Designing a nanobody against the putative toxin MJ0605

A tyrosine flanked by glutamates and a methionine marks a helical site on MJ0605, a putative toxin from Methanocaldococcus jannaschii.

The target sequence is: MKALLNKDIREEIQALIEIAEENLSAAKILFENKLYRDAVARAYYAIFHSAKALLLTKNLNPKKHAGVIKMFGLYFVNEGYIEEIYGRIITKSYNLRWKADYTTDKPTEEEAESIIYEAEMFVDRIKKALKEIL

The starting nanobody is: QVQLQESGGGLVQPGGSLRLSCAASGFISKFALDSWVRQAPGEGREWVSSIISHDGSTYYADSVKGRFTIARDNVKNTLYLLMDSLKSDDTAVYYCAREVYSLRSPPKDYWGQGTQVTVSS

Predicted starting complex, target first:
Amino acid sequence: MKALLNKDIREEIQALIEIAEENLSAAKILFENKLYRDAVARAYYAIFHSAKALLLTKNLNPKKHAGVIKMFGLYFVNEGYIEEIYGRIITKSYNLRWKADYTTDKPTEEEAESIIYEAEMFVDRIKKALKEIL
Amino acid sequence: QVQLQESGGGLVQPGGSLRLSCAASGFISKFALDSWVRQAPGEGREWVSSIISHDGSTYYADSVKGRFTIARDNVKNTLYLLMDSLKSDDTAVYYCAREVYSLRSPPKDYWGQGTQVTVSS
Repeated sequence: MKALLNKDIREEIQALIEIAEENLSAAKILFENKLYRDAVARAYYAIFHSAKALLLTKNLNPKKHAGVIKMFGLYFVNEGYIEEIYGRIITKSYNLRWKADYTTDKPTEEEAESIIYEAEMFVDRIKKALKEIL
Repeated sequence: QVQLQESGGGLVQPGGSLRLSCAASGFISKFALDSWVRQAPGEGREWVSSIISHDGSTYYADSVKGRFTIARDNVKNTLYLLMDSLKSDDTAVYYCAREVYSLRSPPKDYWGQGTQVTVSS
């Protein structure tokens, strides 16, 4: 299993997880400073980068946000490798970030807090899956 | 510290019902993921069901949808799994787990010791 991934792919996976963790830390700081729009965006990017890291274990590297969400669902959730809750989390985070970026509706404190905790759940789950695969 | 203890397992006939309980001691967290996970003899662990504490959302593996119900009693700090229409392939040790999340520390995982469910045909 581990012998199927070359060193460059393993290094990219580790870099993506590092970026995901940086975004999660930023989301928490922004939330504590009541910057909920920015906190939601950072929570989404934590989820997004960790999902990309997992997709690379199957040599999948979609170019668009929607592609990452679709392939995560098809190749991990629907195949039973990752629990349904995480498919719901990535979709929720995408929708909430879209709302925050493209409308005048500001995320509430409750929405921002919820997605930050769900981002931590998501990143933690991805890290556990990667330990089993790599 | 959080300690988890399962109860309610036993021997049942196919088509029967059981209610598993997971009593938790210690801190009640607003942000936790509570889960049931089972392990049949000679197999790996299989996720069964989860409930998110902050919004009460529930999730089920396809193999148990429509037959099992997860619930949480926050007053008693107790997680339940109501199992109906039991089948022989539901035979397993059932574990409860709590994953606790906070803004300032890494996630912490807590596991029970397991309770045996046997569905004999």

Numbering runs sequentially along each chain, without an antibody scheme, and that target tyrosine is Y117. All structures and binding outcomes here are computed, and none is measured. Each mutant is made from, and compared with, the best design so far, initially the starting nanobody.

What do I52F and H54Q do together in CDR2? They are predicted to impair binding and are dropped. F52 keeps the isoleucine's contacts with target I85 and M121 and also reaches E118. Q54, however, only grazes target S114, whereas the histidine hydrogen-bonds to both S114 and E118. Those lost bonds may explain the decline, though neither mutation is tested alone.

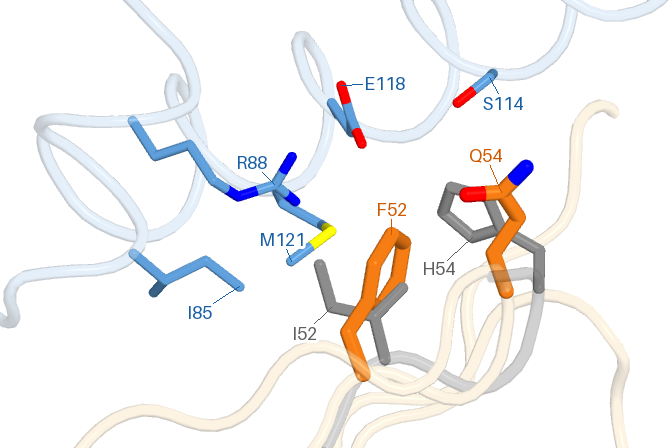
I52F and H54Q beside target I85, S114, E118 and M121, with old side chains in gray, new ones in orange and target residues in blue. In every panel, a dashed line is a polar contact in that particular model; only those that persist from model to model count as bonds in the text.

How does the CDR3 pair P106G and D109E fare? Predicted affinity falls, so neither is kept. Binder position 106 only brushes target E120 either way, while the longer E109 gives up the aspartate's salt bridge to target K128. Glycine may also loosen the loop, since neighboring P107 loses contact with target E120.

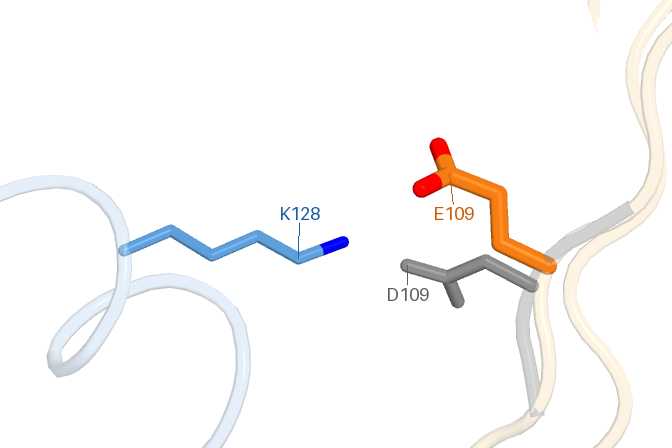
D109E shown with target K128.

What happens with F31Y in CDR1 plus Y101F in CDR3? Predicted binding is about the same, and the starting design stays. Binder Y31 still lies against target E113 and Y117, adding a hydrogen bond to E113. F101 retains the tyrosine's contacts with target Y117, E120 and M121, suggesting that the rings matter more than the hydroxyls.

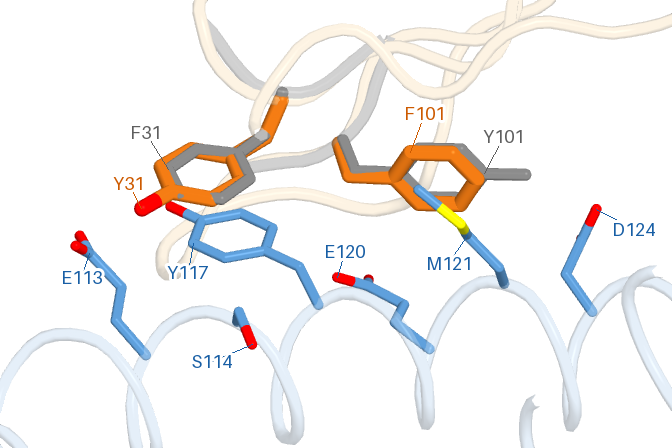
F31Y and Y101F near target E113, Y117, E120 and M121.

What if F31Y comes with I52S in CDR2? Predicted affinity hardly moves, and the pair is set aside. Y31 again hydrogen-bonds to target E113, while the small serine loses the isoleucine's hold on target I85 and M121. That packing appears dispensable, at least in this combination.

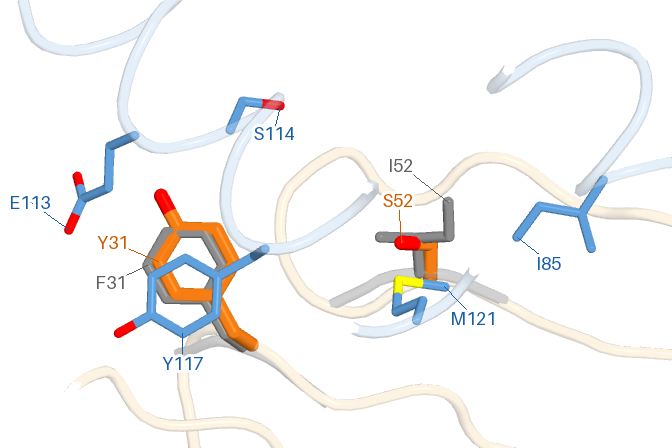
F31Y and I52S with target I85, E113, Y117 and M121.

What does Y59M do in CDR2? It is predicted to destabilize the complex greatly and is discarded. The tyrosine rests against target I85 and R88, whereas methionine meets E84 and I85. A flat ring probably suits the arginine and its hydrophobic neighbor better than a flexible chain does. Binder K30 also loses its salt bridge to target E113, although binder D55 gains one to R88.

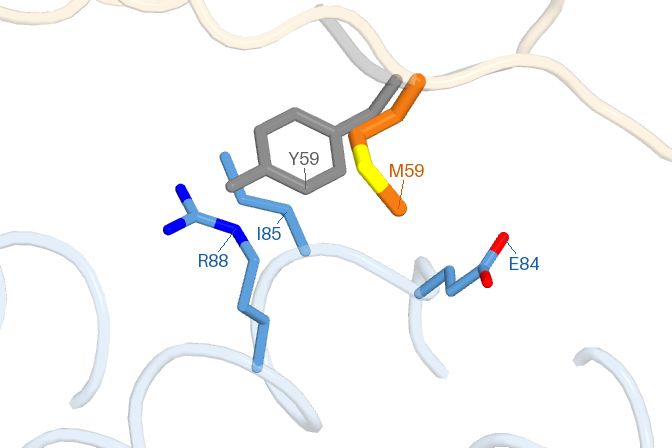
Y59M beside target E84, I85 and R88.

How does F31Y fare alone? It is expected neither to help nor to hurt, so the phenylalanine stays. The ring keeps its place against target E113 and Y117, and the new hydrogen bond to E113 brings no net benefit. Some contacts elsewhere lapse, including the salt bridge from framework K65 to target E84.

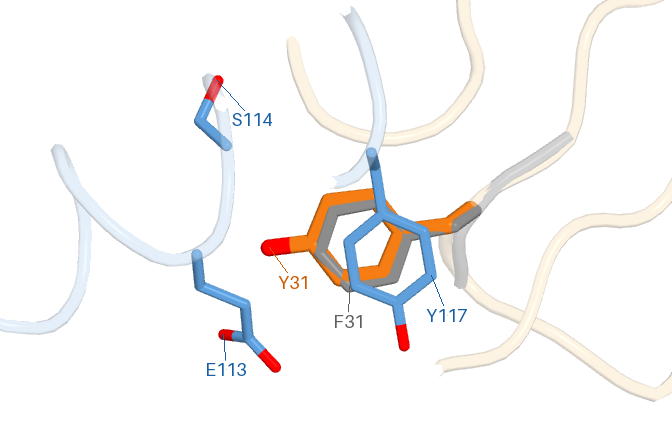
F31Y next to target E113, S114 and Y117.

What comes of pairing Y101F with S102V in CDR3? Predicted binding is essentially unchanged, and neither is adopted. F101 again preserves the packing against target Y117, E120 and M121. Binder position 102 only skims the target as serine or valine, which may be why that swap matters little.

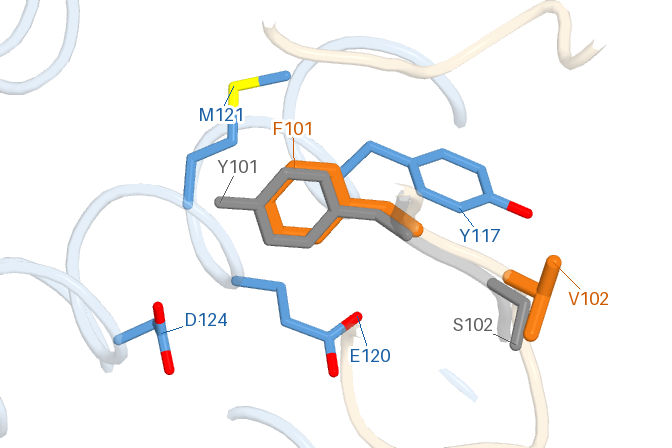
Y101F and S102V with target Y117, E120, M121 and D124.

What about E99W with Y101V, also in CDR3? Predicted affinity falls sharply, and the mutant is rejected. Beforehand, E99 forms a salt bridge with target K128, and Y101 covers target Y117, E120 and M121. The mutant cannot be placed reliably, so its contacts are unknown. Losing the charge, adding tryptophan's bulk or removing the tyrosine ring could each contribute.

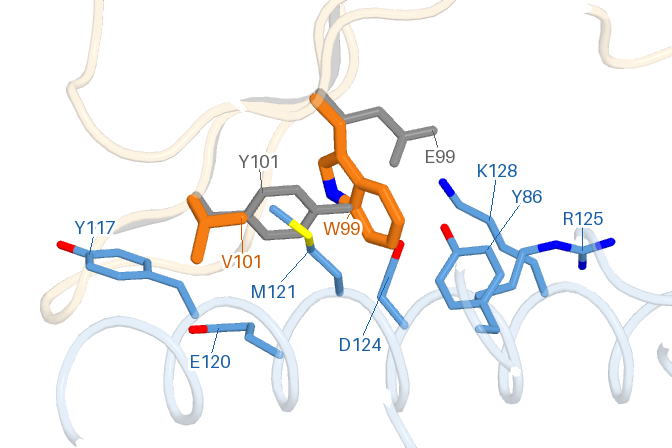
E99W and Y101V shown with target Y117, E120, M121, D124 and K128.

How does the complex respond to F31N in CDR1? Predicted binding is far weaker, so the binder keeps F31. Its ring lies against target E113 and Y117, while the asparagine mutant has no dependable modelled pose. Since tyrosine is tolerated here, the position seems to need a broad aromatic surface that a small amide cannot supply.

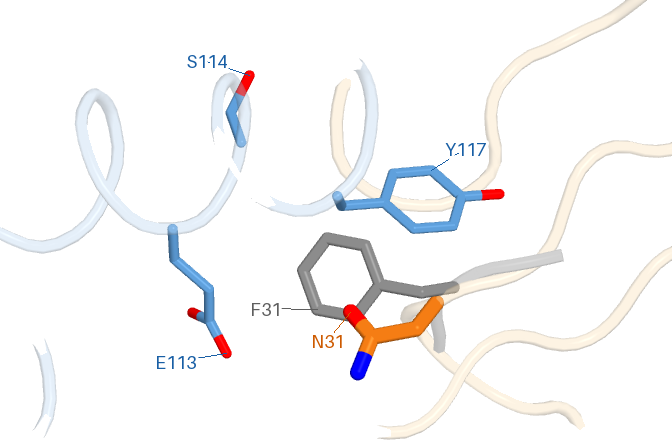
F31N with target E113, S114 and Y117.

What is the effect of R104G in CDR3? It is expected to hurt binding and is not retained. Arginine forms a salt bridge with target E32, whereas glycine makes no lasting contact. The cost may come from having no side chain to meet E32, or from a more flexible loop.

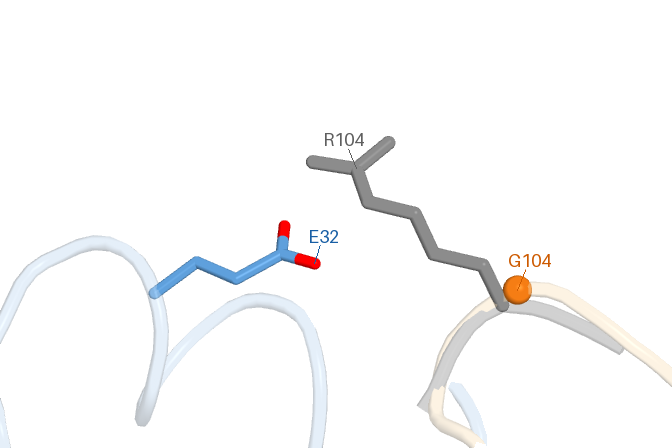
R104G beside target E32.

What do S102L and L103D do in the same loop? They are predicted to impair binding severely and are dropped. L102 stays peripheral, like the serine. L103 packs against target F31 and Y117, but D103 trades this for a backbone hydrogen bond to target K28 and brings its negative charge near E32. Lost hydrophobic contact and repulsion are plausible causes, though S102L may share the blame.

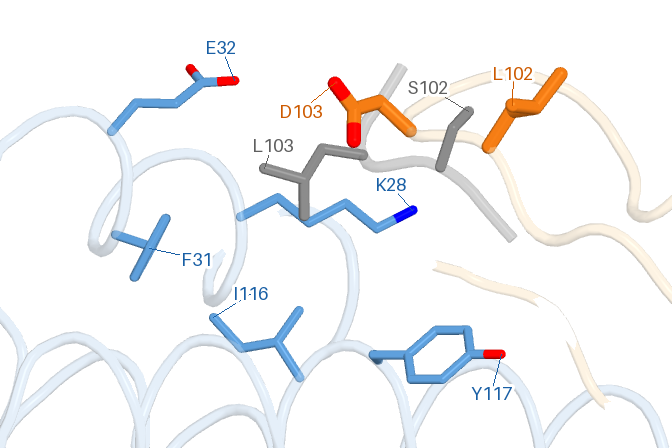
S102L and L103D among target K28, F31, E32, I116 and Y117.

What follows from L33Y in CDR1 with P106Q in CDR3? The pair is predicted to destabilize the complex markedly, and the starting design stands. L33 ordinarily sits against target M121, while P106 hardly reaches target E120. No trustworthy pose emerges for the mutant, so crowding by tyrosine and loss of proline's stiffness remain guesses.

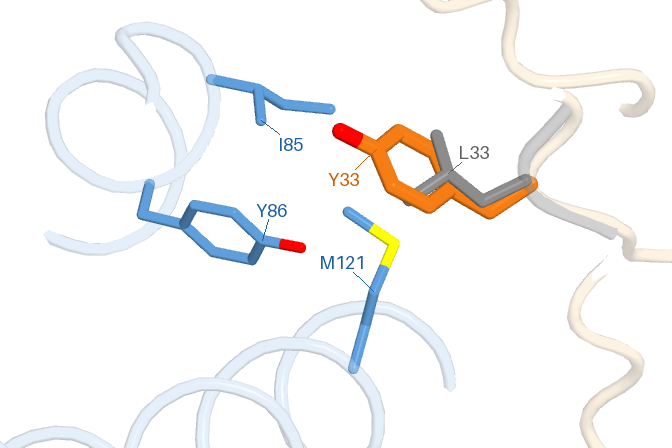
L33Y shown with target I85, Y86 and M121.

How does R104H fare in CDR3? Predicted affinity rises slightly, and this mutant becomes the best design so far. The salt bridge to target E32 gives way to a glancing contact, so the contacts do not explain the gain. Taken with R104G, it suggests that a side chain is useful here but the salt bridge is optional.

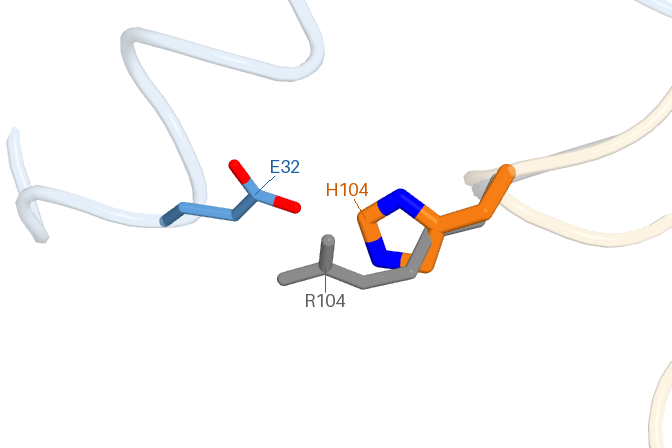
R104H next to target E32.

With R104H in place, what does D109H do in CDR3? Predicted binding stays about level, so D109 remains. Aspartate pairs with target K128 but sits near the like-charged D124. Histidine loses the salt bridge and hydrogen-bonds to D124 instead, so relief from repulsion may offset the lost attraction.

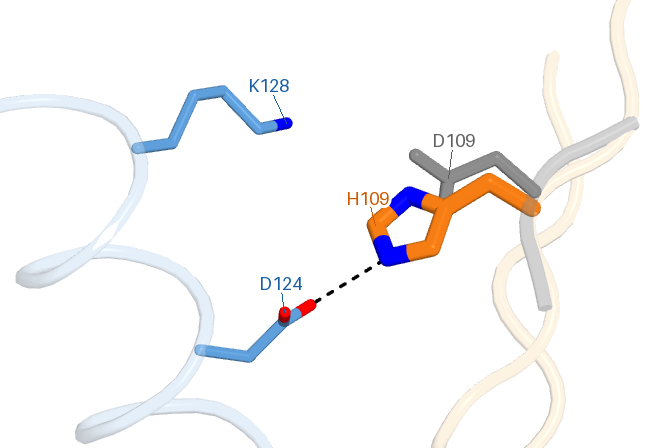
D109H with target D124 and K128.

What happens when L103F joins R104H in CDR3? Predicted binding is stronger, and the mutation is carried forward. In this background, leucine contacts target K28 and Y117. Phenylalanine keeps both and extends to target F31, E32 and I116. The larger ring probably fills this partly aromatic patch more completely.

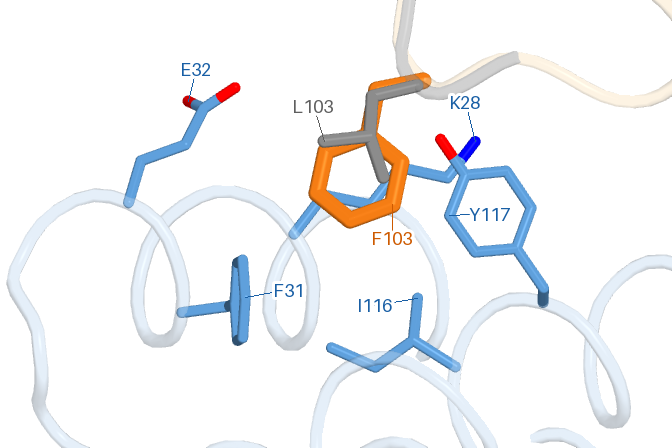
L103F among target K28, F31, E32, I116 and Y117.

What do A32S in CDR1 and I52L in CDR2 do on top of those mutations? They are predicted to improve binding, and both are kept. Binder position 32 has no persistent target contact before or after, and L52 meets target I85 and M121 just as isoleucine does. The contacts leave the gain unexplained, and neither mutation can be credited alone.

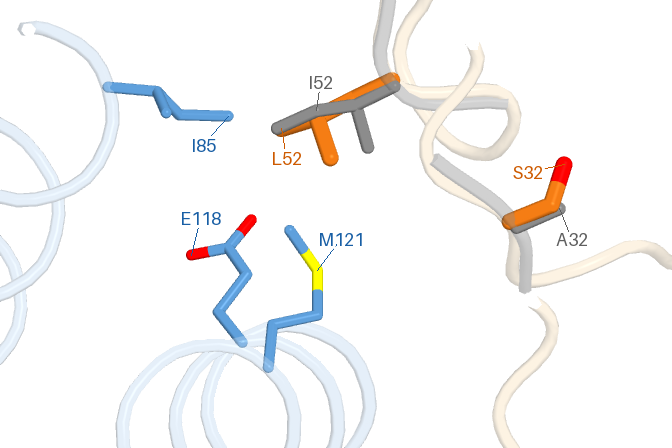
A32S and I52L with target I85, E118 and M121.

The best design overall carries A32S, I52L, L103F and R104H, and its predicted binding is far stronger than the starting nanobody's, with a confidently modelled interface.

Its sequence is: QVQLQESGGGLVQPGGSLRLSCAASGFISKFSLDSWVRQAPGEGREWVSSILSHDGSTYYADSVKGRFTIARDNVKNTLYLLMDSLKSDDTAVYYCAREVYSFHSPPKDYWGQGTQVTVSS

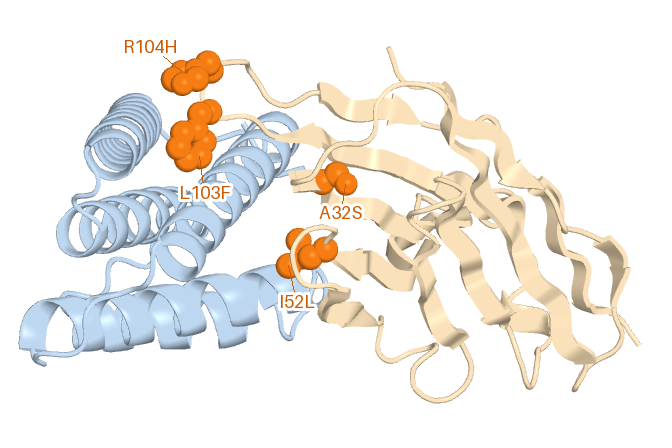
The whole final complex, with the target in pale blue, the binder in pale orange and side chains that differ from the start as orange spheres.

The predictions favor a binder that surrounds target Y117 with aromatic rings. Phenylalanine and tyrosine serve about equally at binder positions 31 and 101, while phenylalanine outdoes leucine at 103, reaching target F31 and I116. Binder Y59 is preferred over methionine against target I85 and R88. Leucines at binder positions 33 and 52 cover target M121, with L52 favored in company with S32.

Around this core, the favored design meets target E118 and E32 with hydrogen bonds from H54 and H104, and pairs E99 and D109 with target K128. The predictions argue against asparagine at binder position 31, methionine at 59 and glycine at 104. Less certainly, because the evidence comes from paired mutations, they also discourage an acid at 103, valine at 101, bulky rings at 33 or 99, glutamine at 54 and glutamate at 109.